Refining a Minibinder Against Alanine–tRNA Ligase

The target was alanine–tRNA ligase, the enzyme that attaches alanine to its tRNA, from Nitrososphaerota incertae sedis; the sequence used may be a single domain.

Target sequence: MLSKTGEDAKKKVKQIVKRTAESSAKSAIAQAKILGRVKLFITVEEELDDEYHIAVGEQAVNLDKSLIYCALIIKNGSIRIVAFSGIDAVNTKKAGDLVKDVAKILGGSGGGKDTFGQGGGKDMLKIKDALLAAEQFILGK

Starting binder, 81 residues: MEFLLEFFDEEDLEDIVEFVLENPDDDDGVDEVEKRFEKRVRRFARRLGPPFFSPREWEKIKAIILSLVLKILEEREEEEQ

Predicted complex (target, then binder):
Amino acid sequence: MLSKTGEDAKKKVKQIVKRTAESSAKSAIAQAKILGRVKLFITVEEELDDEYHIAVGEQAVNLDKSLIYCALIIKNGSIRIVAFSGIDAVNTKKAGDLVKDVAKILGGSGGGKDTFGQGGGKDMLKIKDALLAAEQFILGK
Amino acid sequence: MEFLLEFFDEEDLEDIVEFVLENPDDDDGVDEVEKRFEKRVRRFARRLGPPFFSPREWEKIKAIILSLVLKILEEREEEEQ
């Protein structure tokens, strides 16, 4: 019977997924590059979906309020962009603005709130350019 | 990390799913289930030959396998309805 016992197993797997996202959030903070008053963690990912990276980014900026988190998620020849700005980082760079700027380099569009943004693009050849530009968008602009 | 999915075929994923299902009423907390899950995944990774994974790479492999296991559990639930 899968209904009750399978639900207990699924519940525990979901809890382990959540813990894994928490561990990933701490790792992102540890790897973040210091850019003046804020930290930036930016990464390119292929195997995990947007929902997982949203969970990681949200937890990371809650644990470190000076963090800006950005993930470029490659799926089916296109790029999804997810970003978070911690509350102490918003005055330096709003998440929606970062996504909008990065998406333009990737041939797409995006936006969002001060603390959370989403977007996309299709220019796979510009991913390295977008990674480098993200630092400049935070430092100079 | 497309190449990491080449280390685990459908049989390996099914084995992990059956392992998880075999402990549905466990008195063990989530910590013990997670430890047993990690041991099982590491055992399969060793049989494929040793790329030595960094802790960061290991966390990504774990997240990928967990996500796939959850999807299989959800699919089995839907098929029984």

The site ran along a helical face of the target, where nonpolar Val13, Ile16 and Val17 lay among basic Lys10, Lys12, Lys14 and Arg19. It extended to a loop carrying Glu47 and Leu48. All structures and binding changes here were computed, and none was confirmed by measurement. Each step altered the working design, the best binder up to that point.

1. With lysine in place of Leu5, in the binder's first helix, predicted binding was better. Neither residue had a steady target contact, so any benefit was probably indirect. Elsewhere, binder Phe3 gained a backbone hydrogen bond to target Glu47 and binder Glu77 packed against target Lys10, while binder Val20 left target Ala9. The swap was kept.

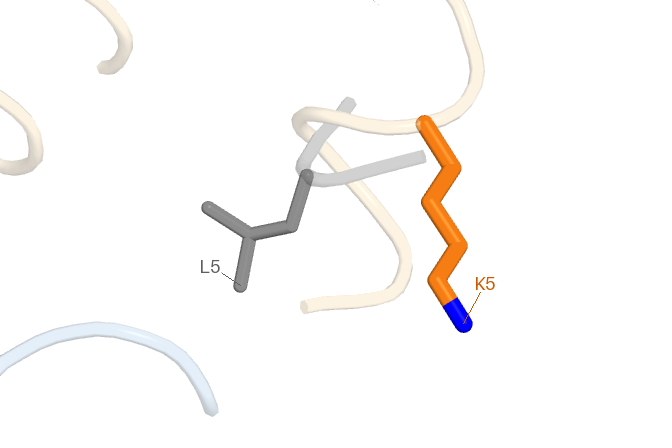
Lysine (orange) in place of Leu5 (gray), with the old binder laid onto the new pose; target residues, blue in these close-ups, are too distant to be drawn. Here and below, any dashes link polar atoms that lie close in one sampled model; the discussion ignores those that don't recur across predictions.

2. Tryptophan in place of Asp31, in the third helix, appeared to compromise predicted binding severely. The aspartate had formed a salt bridge with target Arg19, and without it the binder could not be placed with confidence. Trading a small acid for a bulky, uncharged ring plausibly cost both charge pairing and fit. Asp31 stayed.

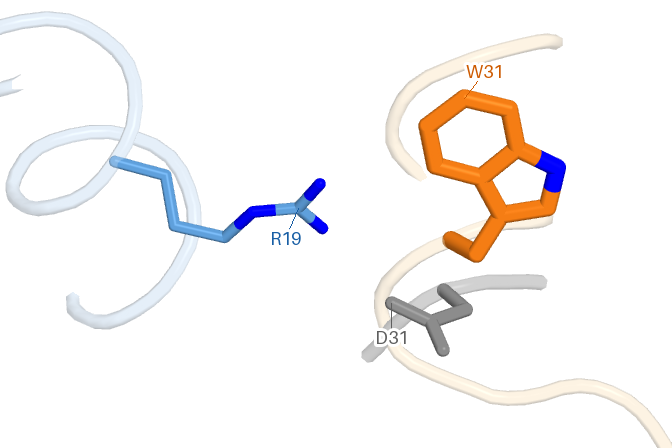
Tryptophan in place of Asp31, with target Arg19.

3. The model suggested that threonine in place of Val20, in the second helix, left affinity higher than before. Valine had only grazed target Val13, and the similarly shaped but more polar threonine made no steady contact. The contacts did not explain the gain. Thr20 joined the working design.

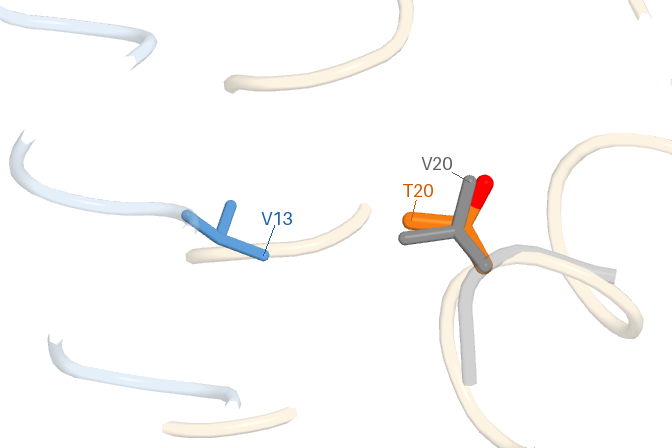
Threonine in place of Val20, with target Val13.

4. Threonine in place of Glu59, in the fourth helix, was flagged as a possible gain in predicted affinity. Glutamate had hydrogen-bonded to target Ser23 and packed against it and Ser24; threonine kept only the Ser24 contact. Binder Phe3 also lost its hydrogen bond to target Glu47. A short, uncharged side chain may have suited these small serines well enough to offset the losses. The swap was carried forward.

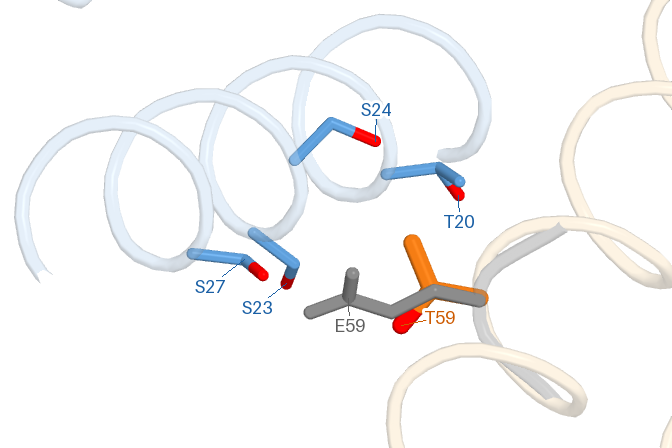
Threonine in place of Glu59, with target Thr20, Ser23, Ser24 and Ser27.

5. When tyrosine went in place of Lys60, in the fourth helix, predicted affinity fell. Lysine had rested against target Glu47. Tyrosine did too, and added packing on target Leu48 and a hydrogen bond to Glu45, although binder Thr59 left target Ser24. The new contacts may not have repaid the loss of positive charge beside an acidic patch. Lys60 remained.

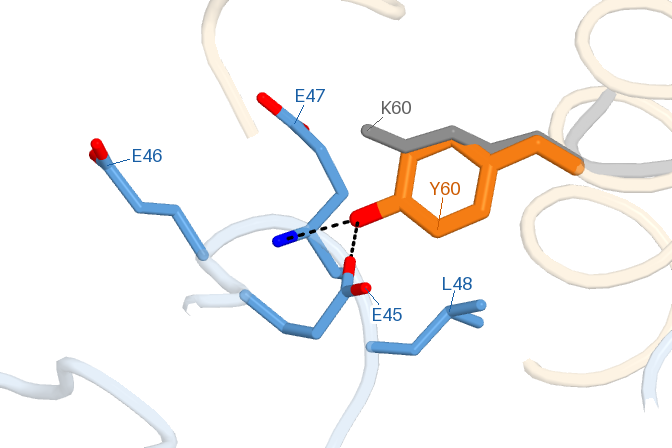
Tyrosine in place of Lys60, with target Glu45, Glu46, Glu47 and Leu48.

6. The variant with isoleucine in place of Leu73, in the fourth helix, was predicted to bind worse and was dropped. Leucine had packed against target Lys10 and Val13, whereas isoleucine reached only Lys10. Binder Lys60 also lost touch with target Glu47, though new packing appeared elsewhere. Branching closer to the backbone may have cost isoleucine the nonpolar Val13 contact in this pose.

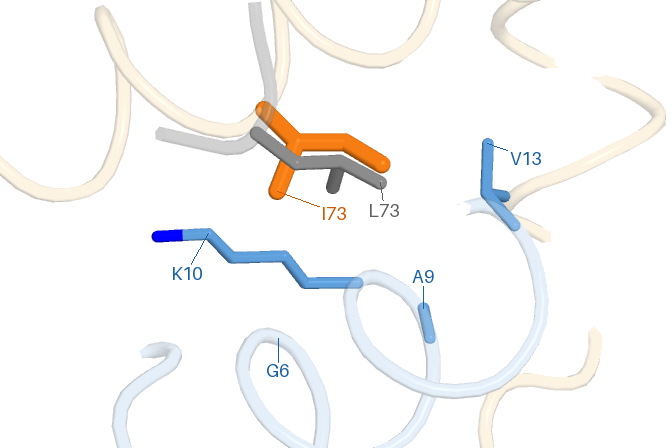
Isoleucine in place of Leu73, with target Gly6, Ala9, Lys10 and Val13.

7. With isoleucine in place of Met1, at the binder's tip, modelled binding was worse. Met1 had made a backbone hydrogen bond to target Glu47, while isoleucine held no steady contact. Since that bond involved the backbone, the swap may have acted by repositioning the chain end. Contacts gained along the fourth helix did not compensate, and Met1 stayed.

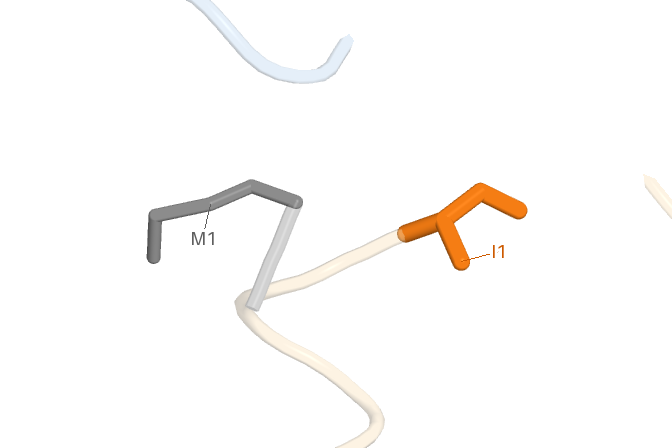
Isoleucine in place of Met1, with the old binder laid onto the new pose and no target residue near enough to draw.

8. Leucine in place of Val30, in the third helix, appeared to weaken predicted binding. It kept valine's packing against target Lys12, Gln15 and Ile16 and also reached Arg19. However, amid other shifts, binder Val33 lost target Ile16 and binder Phe3 lost target Glu47. The larger side chain may have pushed its neighbor off the surface. Val30 was retained.

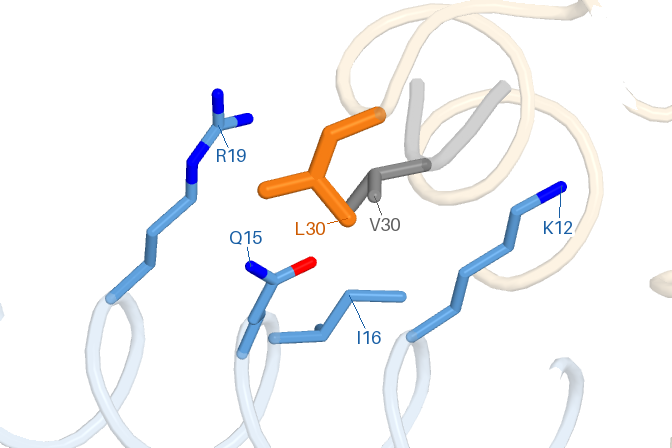
Leucine in place of Val30, with target Lys12, Gln15, Ile16 and Arg19.

9. The model suggested that glutamine in place of Arg56, in the fourth helix, left affinity about where it was. Arginine had packed against target Gln31, while the shorter glutamine merely brushed Ser27. That contact therefore seemed to contribute little. The working design kept Arg56.

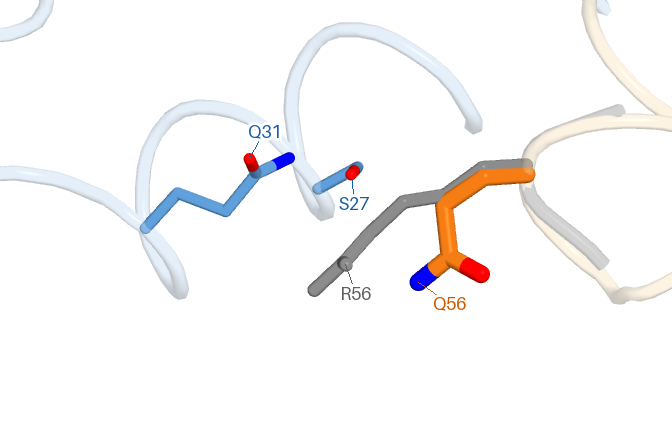
Glutamine in place of Arg56, with target Ser27 and Gln31.

10. Glycine in place of Lys5, alanine in place of Pro24 and lysine in place of Arg43 were together flagged as a possible gain in predicted affinity. Positions 5 and 43 had no steady target contact before or after. In the second helix, where proline had also lacked one, Ala24 packed against target Ala9 and made a backbone hydrogen bond to Lys12. Removing proline's ring may have let this segment settle closer, but no swap was tested alone. All three were kept.

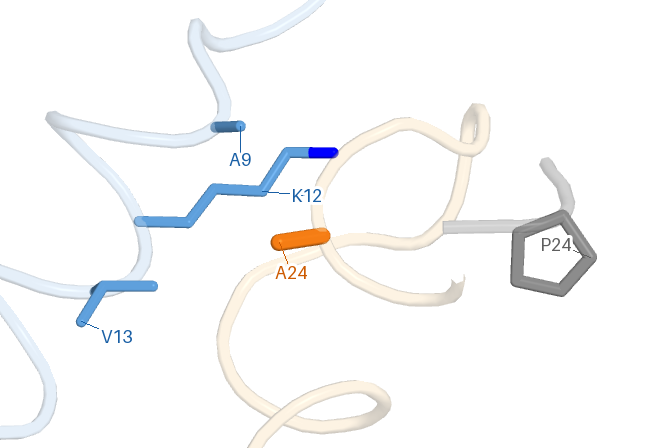
Alanine in place of Pro24, with target Ala9, Lys12 and Val13 and the old binder laid onto the new pose.

11. When asparagine went in place of Arg56, tyrosine in place of Lys62 and valine in place of Leu70, all in the fourth helix, predicted affinity fell sharply. Asn56 hydrogen-bonded to target Ser27, where arginine had bonded to Gln31. Tyr62, like the lysine, hardly met the target. Leu70 had packed against target Lys10, Val13 and Lys14, but the smaller valine only skimmed Val13 and Val17. That lost packing was a plausible, unproven cause. The set was discarded.

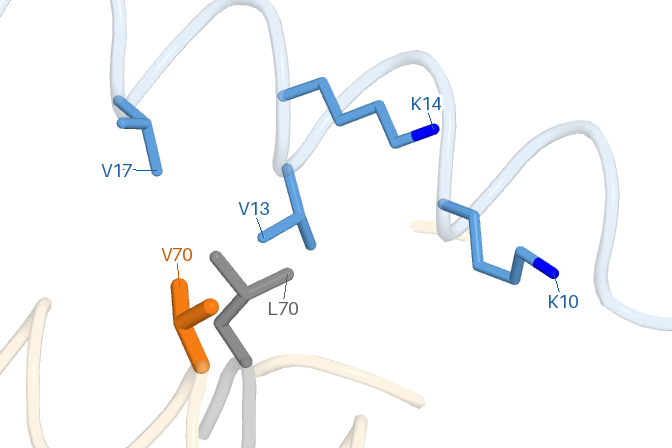
Valine in place of Leu70, with target Lys10, Val13, Lys14 and Val17.

12. The variant with glutamine in place of Glu77, late in the fourth helix, showed no real gain or loss in predicted binding. A salt bridge with target Lys10 gave way to hydrogen bonds with Lys10 and Glu7, apparently an even trade. Glu77 stayed.

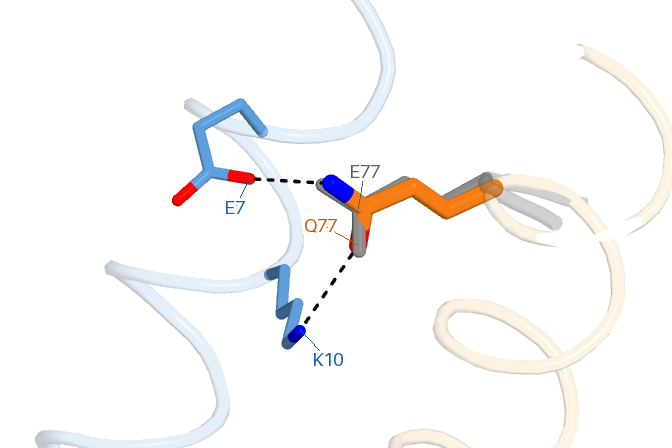
Glutamine in place of Glu77, with target Glu7 and Lys10.

13. With phenylalanine in place of Asp27, alanine in place of Arg56 and valine in place of Leu70, predicted binding was far worse. Phe27 made a backbone hydrogen bond to target Lys12, which aspartate had only grazed, but its loop neighbors Asp26 and Asp28 lost theirs. Ala56 gave up the bond to target Gln31. Val70 still packed against target Val13 and Lys14 but lost Lys10, and binder Leu73 left target Val13. Suspicion again fell on shortening Leu70, although it was never changed alone. None of these swaps was kept.

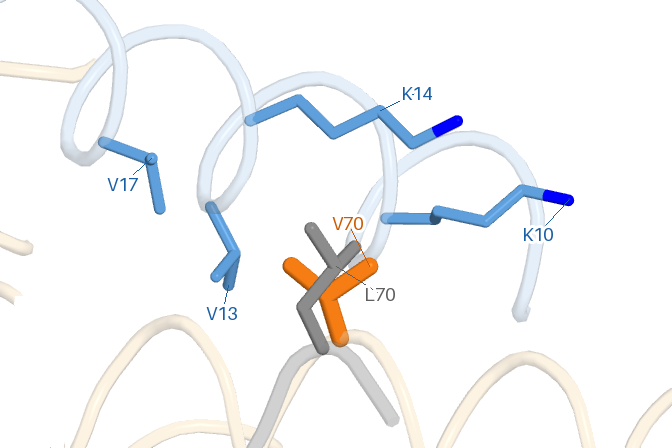
Valine in place of Leu70, with target Lys10, Val13, Lys14 and Val17.

14. Isoleucine in place of Leu73, tried on the updated working design, appeared neutral for predicted binding. Both side chains packed against target Ala9, Lys10 and Val13. Together with step 6, this suggested that isoleucine was tolerated when the pose preserved the Val13 contact. Leu73 remained.

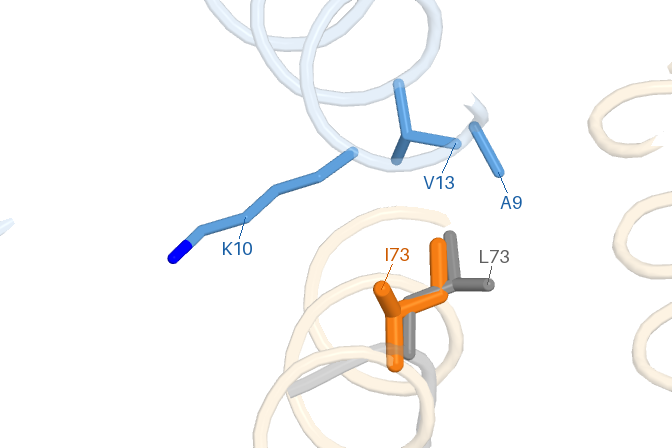
Isoleucine in place of Leu73, with target Ala9, Lys10 and Val13.

15. The model suggested that glutamate in place of Lys62, in the fourth helix, left affinity lower than before. Each only brushed target Thr20, so the contacts offered no explanation. Reversing the charge might have disturbed the already acid-rich binder itself. Lys62 stayed.

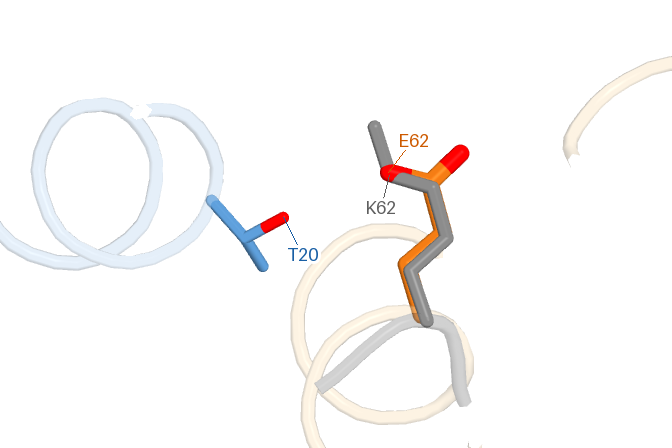
Glutamate in place of Lys62, with target Thr20.

16. Glutamine in place of Ser67, midway along the fourth helix, was flagged as a possible gain in predicted affinity. Serine had scarcely reached target Leu48. Glutamine packed against target Leu48 and Asp49 and hydrogen-bonded to the backbone of Glu47 and Asp49, while binder Leu66 gained packing on target Val17. The longer side chain seemed to span a gap, bringing its amide to the loop's backbone. The swap was adopted.

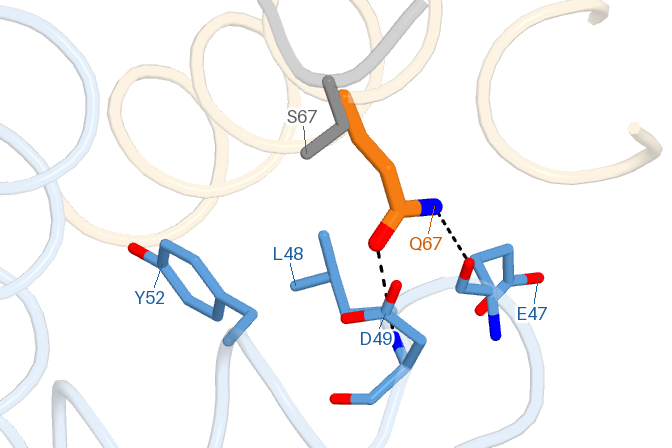
Glutamine in place of Ser67, with target Glu47, Leu48, Asp49 and Tyr52.

17. When lysine went in place of Phe3, threonine in place of Ser54 and alanine in place of Glu80, predicted affinity fell. Phe3 had packed against target Glu47, but lysine only grazed Glu46 and Glu47 despite its complementary charge. Ala80 lost glutamate's packing on target Leu2, and loop position 54 had no steady contact either way. Binder Leu4 gained a backbone hydrogen bond to target Glu47, but lost packing at either end of the binder may have mattered more. The set was dropped.

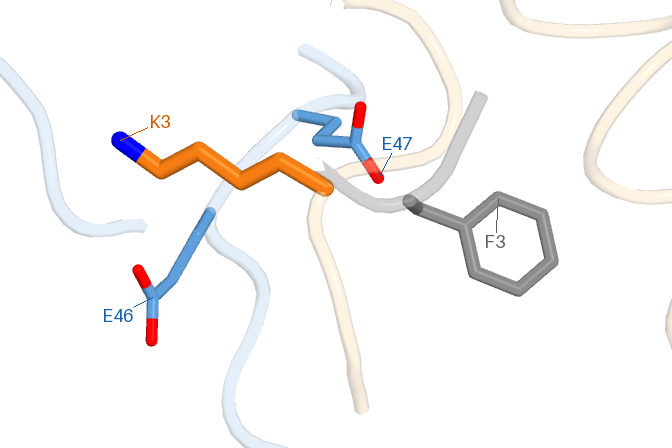
Lysine in place of Phe3, with target Glu46 and Glu47.

The best design overall came from step 16. It carried Gly5, Thr20, Ala24, Lys43, Thr59 and Gln67, and was predicted to bind far better than the start, with a confidently modelled interface.

Final binder: MEFLGEFFDEEDLEDIVEFTLENADDDDGVDEVEKRFEKRVRKFARRLGPPFFSPREWTKIKAIILQLVLKILEEREEEEQ

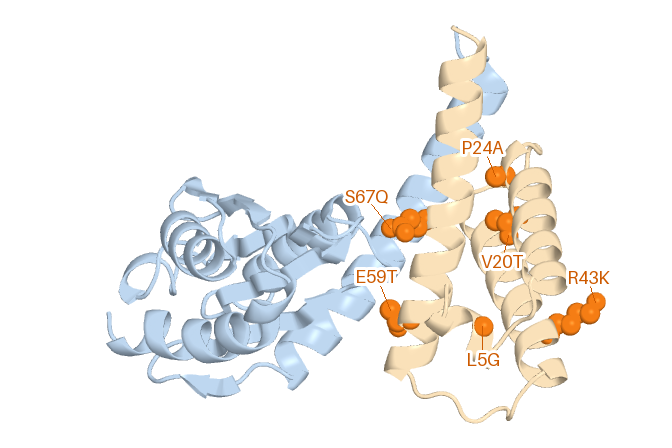
The final complex, with the target pale blue, the binder pale orange and side chains that differ from the start as orange spheres.

Against this target, the predictions favored nonpolar cover for the helical face. Binder Val30, Val33 and Leu66 met target Ile16, while Val69, Leu70 and Leu73 met target Val13. Charges flanked this core: binder Asp31 and Glu34 paired with target Arg19, and Lys60 with target Glu47. Either glutamate or glutamine served at position 77, opposite target Lys10.

At the target's loop, the predictions favored a long, neutral hydrogen-bonding side chain at binder position 67, supported by packing from Phe3, Ala63 and Ile64. Compact threonine suited position 59, and the backbone of Ala24, Asp26 and Asp28 held target Lys12. Position 56 tolerated glutamine.

The predictions argued against extra bulk at binder position 30, aromatic replacements for the charges at 31 and 60, isoleucine at 1, an acid at 62 and, less certainly, a shorter side chain at 70. Added contacts were favorable mainly when the existing packing and charge pairing survived.